Q: A tryptophan sits on a strand of this target, with lysines and tyrosines nearby. What is the protein, and what are the starting sequences?

A: It is the UPF0102 protein SFBNYU_009020 from unclassified Candidatus Arthromitus, possibly just one domain. The binder is a nanobody, numbered sequentially along its chain. All structures and effects here come from comparing predicted complexes, and none is measured.

Q: For reference, the target reads: MTTKDIGNLGEILAVKVLLNKNFKIINKNFRSKRGEIDIICSKDNVISFVEVKSICMFKNNFILEPREQINNRKIFKIRNTANYFLTINNLNNIFYKFDLMEIKFWGNKKYSYNYIENIF

The starting nanobody reads: DVQLVESGGGLVNPGGSLRLSCAASGRIFSTNWMGWFRQAPGKEREFVVAIKNQNQVMDAVSLEGRFTISRDNAKNTVYLQINSLRPEDTAVYYCASGRKAIPEVPDEPSDYAYWGQGTLVTVSS

Computed backbone of the complex, before any changes:
């Protein structure tokens, strides 16, 4: 699998996981001038801005662990993009949170996920 | 000692759904993996899905999301929701409790210390 294929499958699986958790998917791959949010979803009147990180575990570990890739600069970009989304949709007084969906592929069409809520 | 008792198996038509339950007695740590395996006639026991907690699951892409695992630690119970049942899903389904020192990929029977006696799911052909 290429890096692009891993990312695409990871996002598809992340959506399925969120739907099984009774989230409503609002948007995917939302972009602004300053960044991108992989999945925007809601449950119980709370908006979740979800970053999806996919790792292929049956290849050499040249890919950083998902948690190691979320630095302060990326957090800033995600927050700015989320604020833009909330502004253009007139959702300025709603509860929201930032989550990480970590997807690991183990070969033989197996994967694991770890959904980390309120990561920052 | 941990005892695991599966229930919810039965005969269903293709396309139907079943919800399997695995009730545990004894001490199960909230950090232990719980898994479902199945064994079709004449085949080896195979991994279906496993859960560590509500947010951490090991699954198979080839099952196409038809199998959803969940865990209720307050009731010491693990569930397996099986949708869109097919004749090839016919098997005895086993619940298992993981060893404390378990690998990150707990998809082998040897990763599990305690087993239920199984519940039969039959999908008519």
């Amino acid at each position: 699998m290429t890096t692009k294929d891993i990312g695409n499958l990871g996002e598809i699986l992340a959506v399925k996981v969120l739907l099984n958790k009774n989230f409503k998917i609002i948007n995917k791959n939302f972009r602004s001038k300053r960044g991108e949010i992989d999945i925007i979803c809601s449950k119980d009147n709370v908006i979740s801005f979800v970053e999806v990180k996919s790792i292929c575990m049956f290849k050499n570990n040249f890919i950083l662990e998902p948690r190691e890739q979320i630095n302060n600069r990326k957090i800033f970009k995600i927050r700015n993009t989320a604020n833009y989304f909330l502004t253009i949709n007139n959702l300025n007084n709603i509860f929201y949170k930032f989550d990480l969906m970590e997807i690991k592929f183990w070969g033989n069409k197996k994967y694991s996920y770890n959904y980390i809520e309120n990561i920052f | 000692d941990v005892q695991l008792v599966e229930s919810g198996g039965g005969l269903v038509n293709p396309g139907g759904s079943l919800r399997l339950s695995c009730a545990a007695s004894g001490r199960i740590f909230s950090t232990n993996w719980m898994g479902w395996f199945r064994q079709a006639p004449g085949k080896e026991r195979e991994f279906v899905v496993a859960i560590k907690n509500q947010n951490q699951v090991m699954d198979a892409v080839s099952l196409e999301g038809r199998f959803t695992i969940s865990r209720d630690n307050a009731k010491n119970t693990v569930y397996l929701q099986i949708n869109s049942l097919r004749p090839e899903d016919t098997a005895v389904y086993y619940c298992a409790s993981g060893r404390k020192a378990i690998p990150e990929v707990p998809d082998e029977p040897s990763d599990y210390a305690y087993w239920g006696q199984g519940t039969l799911v039959t999908v008519s052909s």

How do they meet?

A: The binder's CDR2 runs alongside a target strand. Binder N55, V57, D59 and framework V61 form backbone hydrogen bonds with target Y115, Y113, Y111 and K109, respectively. Binder M58 and CDR3 residues E104 and V105 rest against the tryptophan, W106, while binder E104 and D107 form salt bridges with target K104 and K110.

Q: Each mutant is compared with the incumbent, the best design so far. What do N55Q and D107Y do to the starting binder?

A: They make a far poorer predicted binder. N55 hydrogen-bonds to target K21, E117 and the Y115 backbone, and glutamine may be too long for that arrangement. Tyrosine also lacks the charge with which D107 pairs with target K110. The mutant has no reliable placement, so its contacts are unknown.

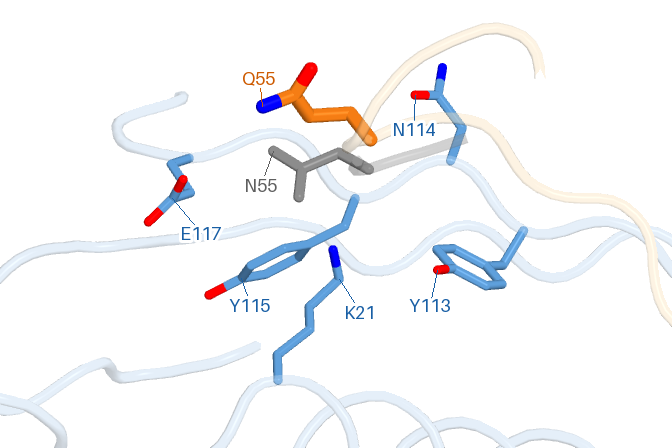
N55Q is shown near target K21, Y115 and E117, with the old side chain gray, the new one orange and target residues blue. Each close-up shows one of several predicted models, with close polar atoms joined by dashes; the text goes by what most predictions agree on, which may be fewer bonds.

Q: What about N55L with V57I?

A: Predicted binding is greatly reduced, and the docking is uncertain. Leucine is about the size of asparagine but cannot make its side-chain hydrogen bonds. Isoleucine adds bulk where V57 meets target Y113, and either change could be responsible.

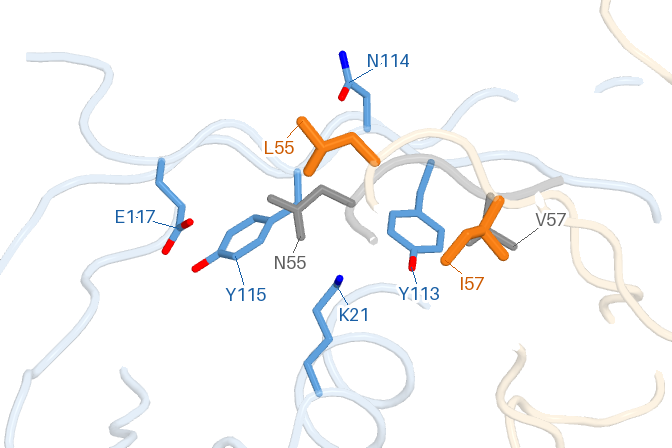
N55L and V57I appear with target K21, Y113, Y115 and E117.

Q: And N55Y with V57K?

A: The pair is computed to be highly unfavorable. A large ring replaces the compact amide at 55, and a positive charge replaces the valine beside target Y113. Crowding or repulsion from the lysine-rich site is plausible, but no trustworthy complex emerges to show it.

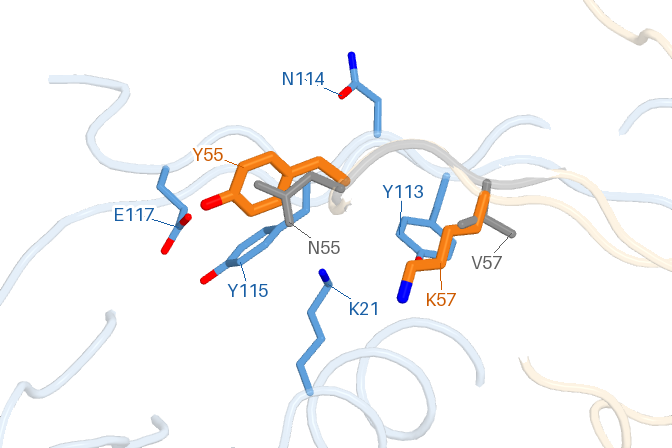
N55Y and V57K are overlaid on the earlier design's pose, near target K21, Y113, Y115 and E117.

Q: How does Q54F with V105W fare?

A: It is predicted to be very harmful. Binder Q54 has a backbone hydrogen bond with target K21, and V105 lies against target W106. The aromatic replacements may be too bulky, though the binder's position is too doubtful to tell.

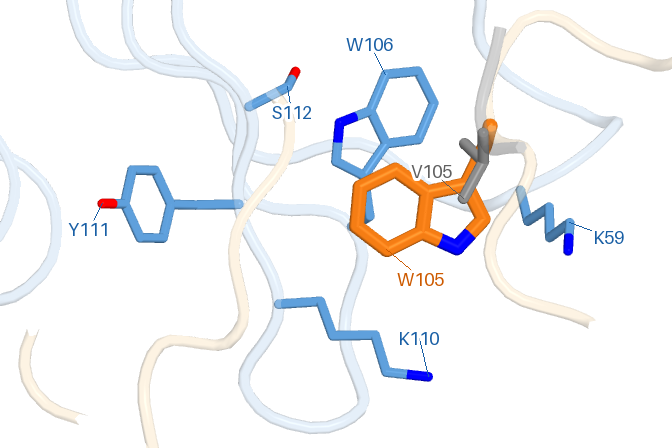
V105W is drawn with target W106, K110, Y111 and S112.

Q: What follows from A101D and V105P, both in CDR3?

A: This is a better predicted binder, and it becomes the incumbent. Proline keeps valine's contact with target W106 and also reaches S112, and its ring may steady the loop. The salt bridge from binder E104 to target K104 is lost. Position 101 has no lasting target contact before or after, although aspartate's charge could suit so basic a site, so the credit cannot be divided.

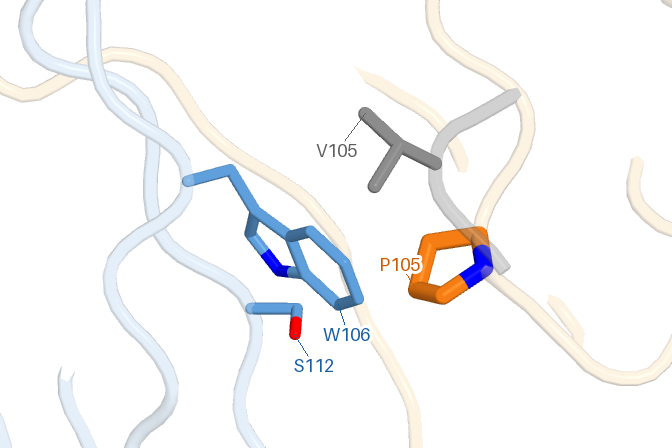
V105P is shown beside target W106 and S112.

Q: On that background, what do I28T and Q54E do?

A: Predicted binding is essentially unchanged, so neither is kept. Position 28, in CDR1, makes no persistent contact in either form. Glutamate at 54 retains the bond to target K21, as befits a backbone contact. Elsewhere, binder D59 gains a hydrogen bond to target Y111, while N55 loses its bond to E117.

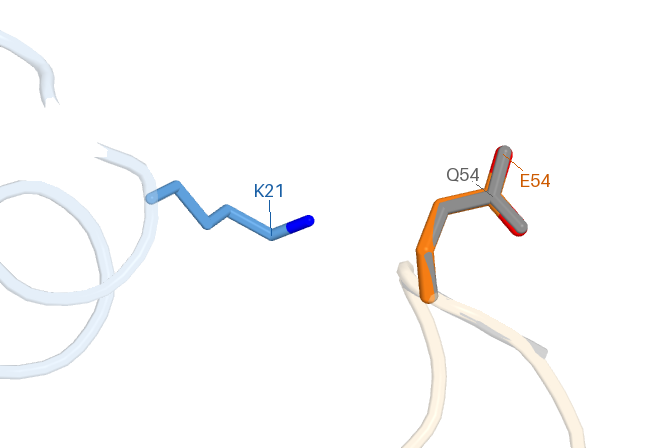
Q54E appears next to target K21.

Q: What about N55Q paired with D59N?

A: The result is a much poorer predicted binder. Q55 still pairs with the backbone of target Y115 and leans on that residue, but the side-chain bonds to K21, E117 and the Y115 backbone disappear. N59 keeps aspartate's contacts with target Y111, though not its charge. New contacts from binder V61, D107 and E108 to target K110 do not compensate, and S62 leaves K109. The lost bonds at 55 are the likeliest cause.

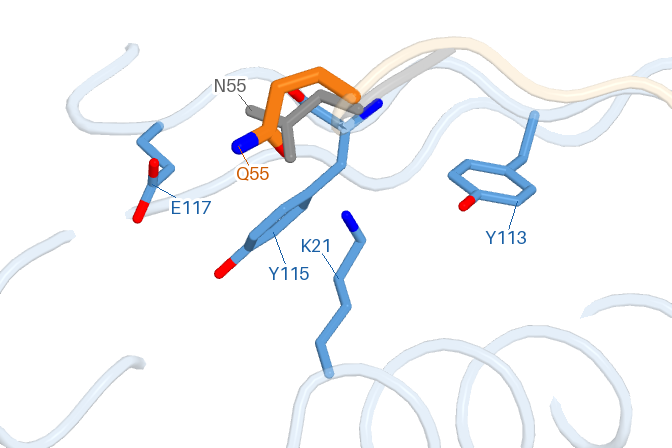
N55Q is drawn among target K21, Y113, Y115 and E117.

Q: And V57L with P105T?

A: Together they are computed to be strongly unfavorable. Leucine preserves valine's backbone pairing and contact with target Y113. Threonine still touches target W106 but not S112, and the E104 salt bridge to target K104 returns. These small shifts hardly explain the drop, though losing proline's rigidity might contribute.

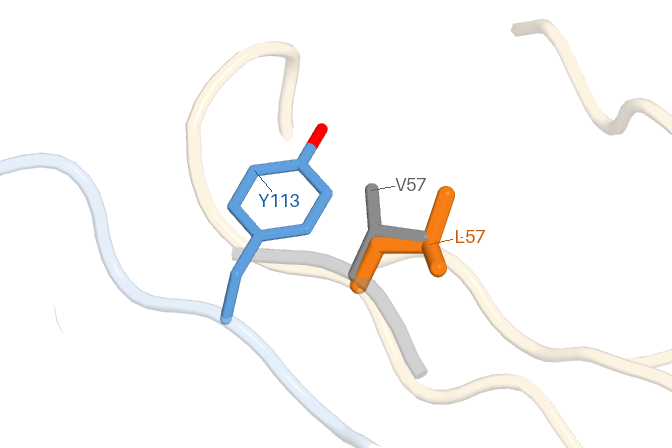
V57L is shown against target Y113.

Q: How does N55Q do alongside E104N?

A: Predicted binding is again sharply reduced, with no dependable arrangement of the chains. The longer amide probably disturbs the bonds at 55, while E104N shortens and neutralizes a side chain resting on target W106. Every mutant carrying N55Q fares badly, whatever accompanies it, which casts suspicion on that substitution.

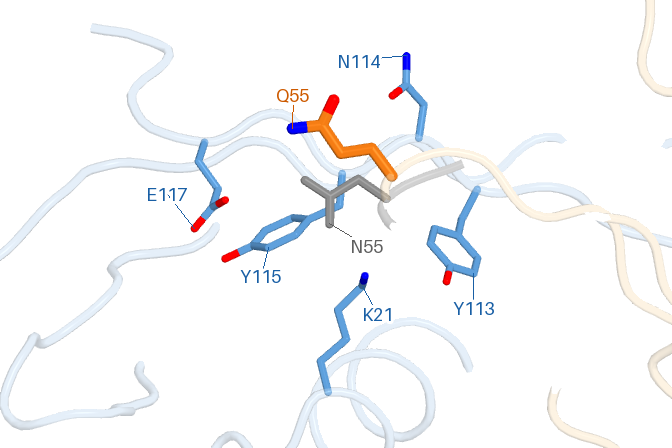
N55Q appears with target K21, Y113, N114, Y115 and E117.

Q: What is the effect of Q54R and V57S?

A: They are predicted to be very harmful. Arginine brings positive charge near target K21, and serine offers target Y113 less surface than valine does. Both explanations are tentative, since the complex cannot be modelled with confidence.

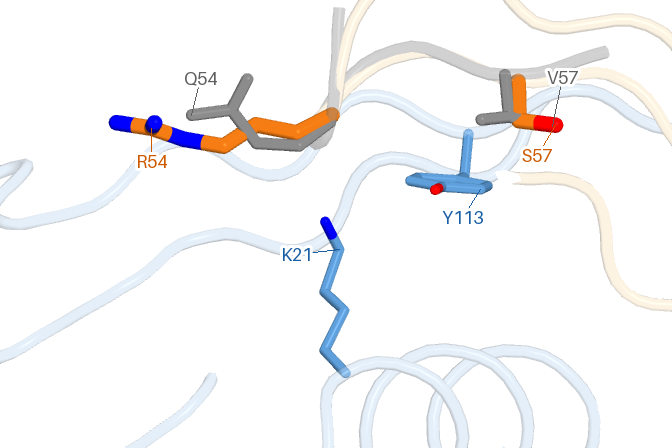
V57S and Q54R are drawn with target Y113 and K21.

Q: And V57T with P105I?

A: This mutant is a far poorer predicted binder, without a settled position on the target. Threonine makes the contact with target Y113 more polar while keeping valine's shape, and isoleucine replaces the ring beside target W106. The loss of proline, shared with the P105T mutant, may be what matters.

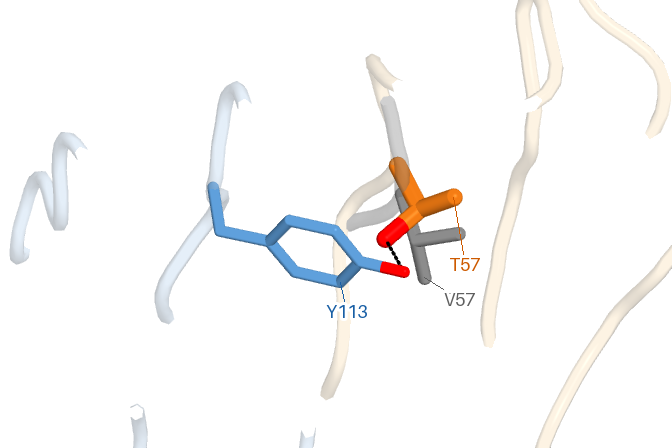
V57T is shown beside target Y113.

Q: What comes of Q56H and E108G?

A: Predicted binding is improved, and both join the incumbent. Histidine lies against target N114 just as glutamine does, perhaps more snugly with its flat ring. Binder E108 only grazes target K110, and glycine gives up that contact, possibly letting CDR3 relax. The contacts do not reveal the source of the gain.

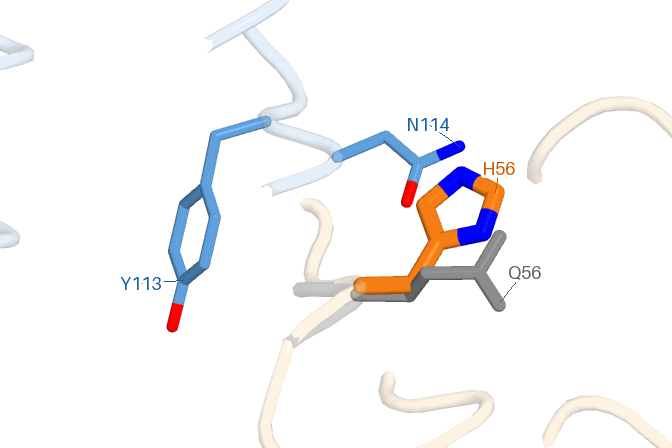
Q56H appears near target Y113 and N114.

Q: What about V57Q with D59V?

A: The pair is computed to be favorable and is carried forward. Q57 keeps the backbone pairing and contact with target Y113 and adds a hydrogen bond to it. V59 holds the same contacts with target Y111 as aspartate, with a nonpolar side chain that should suit both a strand and an aromatic neighbor. Binder framework residue E64 now touches and hydrogen-bonds to Y111, while D107 trades close packing with target K110 for a backbone hydrogen bond. Either substitution could drive the gain.

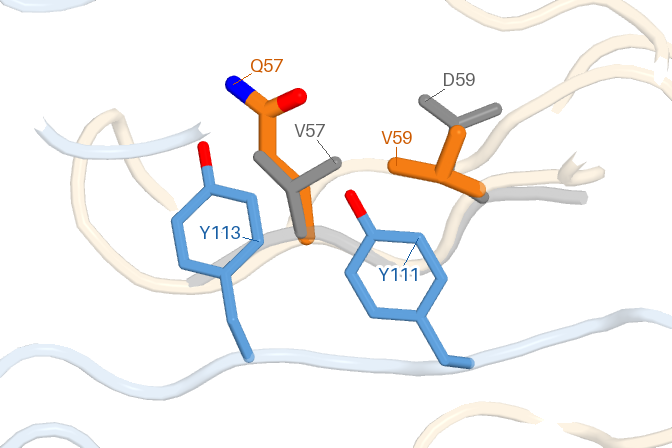
D59V and V57Q are drawn with target Y111 and Y113.

Q: How do M58E and D107W fare?

A: Predicted binding is heavily reduced. Methionine spans target W106, K110 and S112, whereas glutamate gains a salt bridge with K110 but leaves W106. Tryptophan at 107 keeps the backbone bond to K110 and loses the salt bridge. Binder E64's hydrogen bond to target Y111 also goes, as does E104's salt bridge to K104, which the incumbent has regained. Moving the acid to 58 apparently cannot offset these losses.

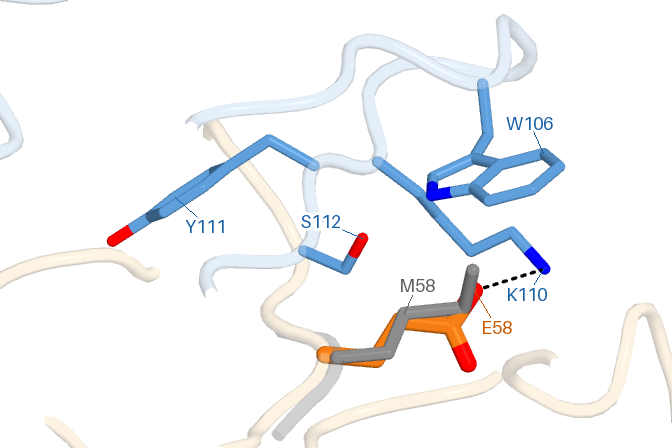
M58E is shown among target W106, K110, Y111 and S112.

Q: And P105K with D107V?

A: This is a poorer predicted binder, though the drop is less severe. Lysine still touches target W106 but brings flexibility and positive charge. Valine rests against target K110 without aspartate's salt bridge or backbone bond. An added contact between binder V59 and target Y113 does not appear to make up for that.

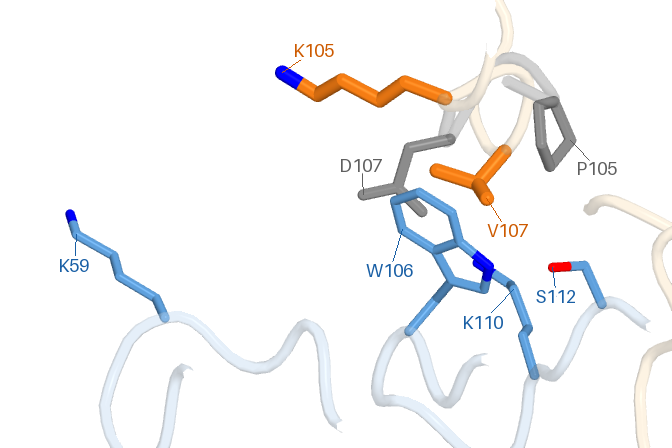
D107V and P105K appear with target W106, K110 and S112.

Q: Which design is best overall?

A: The one carrying Q56H, V57Q, D59V, A101D, V105P and E108G. It is a far better predicted binder than the start, with a confidently modelled interface.

Its sequence is: DVQLVESGGGLVNPGGSLRLSCAASGRIFSTNWMGWFRQAPGKEREFVVAIKNQNHQMVAVSLEGRFTISRDNAKNTVYLQINSLRPEDTAVYYCASGRKDIPEPPDGPSDYAYWGQGTLVTVSS

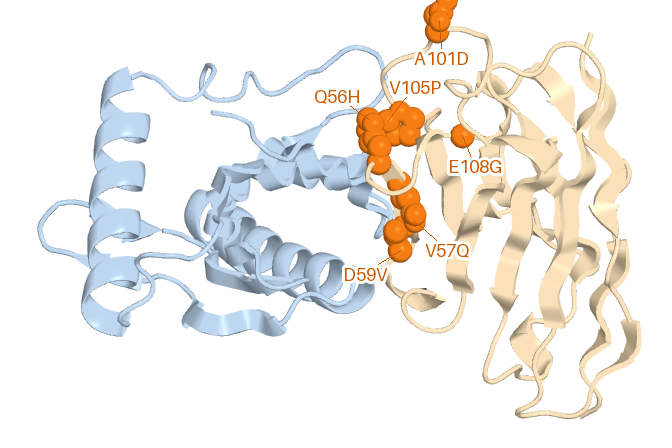
The final complex has the target in pale blue, the binder in pale orange and the side chains that differ from the start as orange spheres.

Q: What does this target want from a binder?

A: The predictions favor backbone pairing from binder positions 55, 57, 59 and 61 to target Y115, Y113, Y111 and K109. Along that stretch they favor a short, hydrogen-bonding asparagine at 55, histidine at 56 beside target N114, and glutamine at 57 with valine at 59 against the tyrosines, supported by binder E64. Around target W106 they favor nonpolar methionine at 58 and proline at 105, with acids at 104 and 107 facing target K104 and K110.

They argue against replacing N55 or P105, removing those acids, putting a charge at 58, or adding positive charge or bulky aromatics at the positions tried. Since substitutions always come in pairs, each single-position preference remains an inference.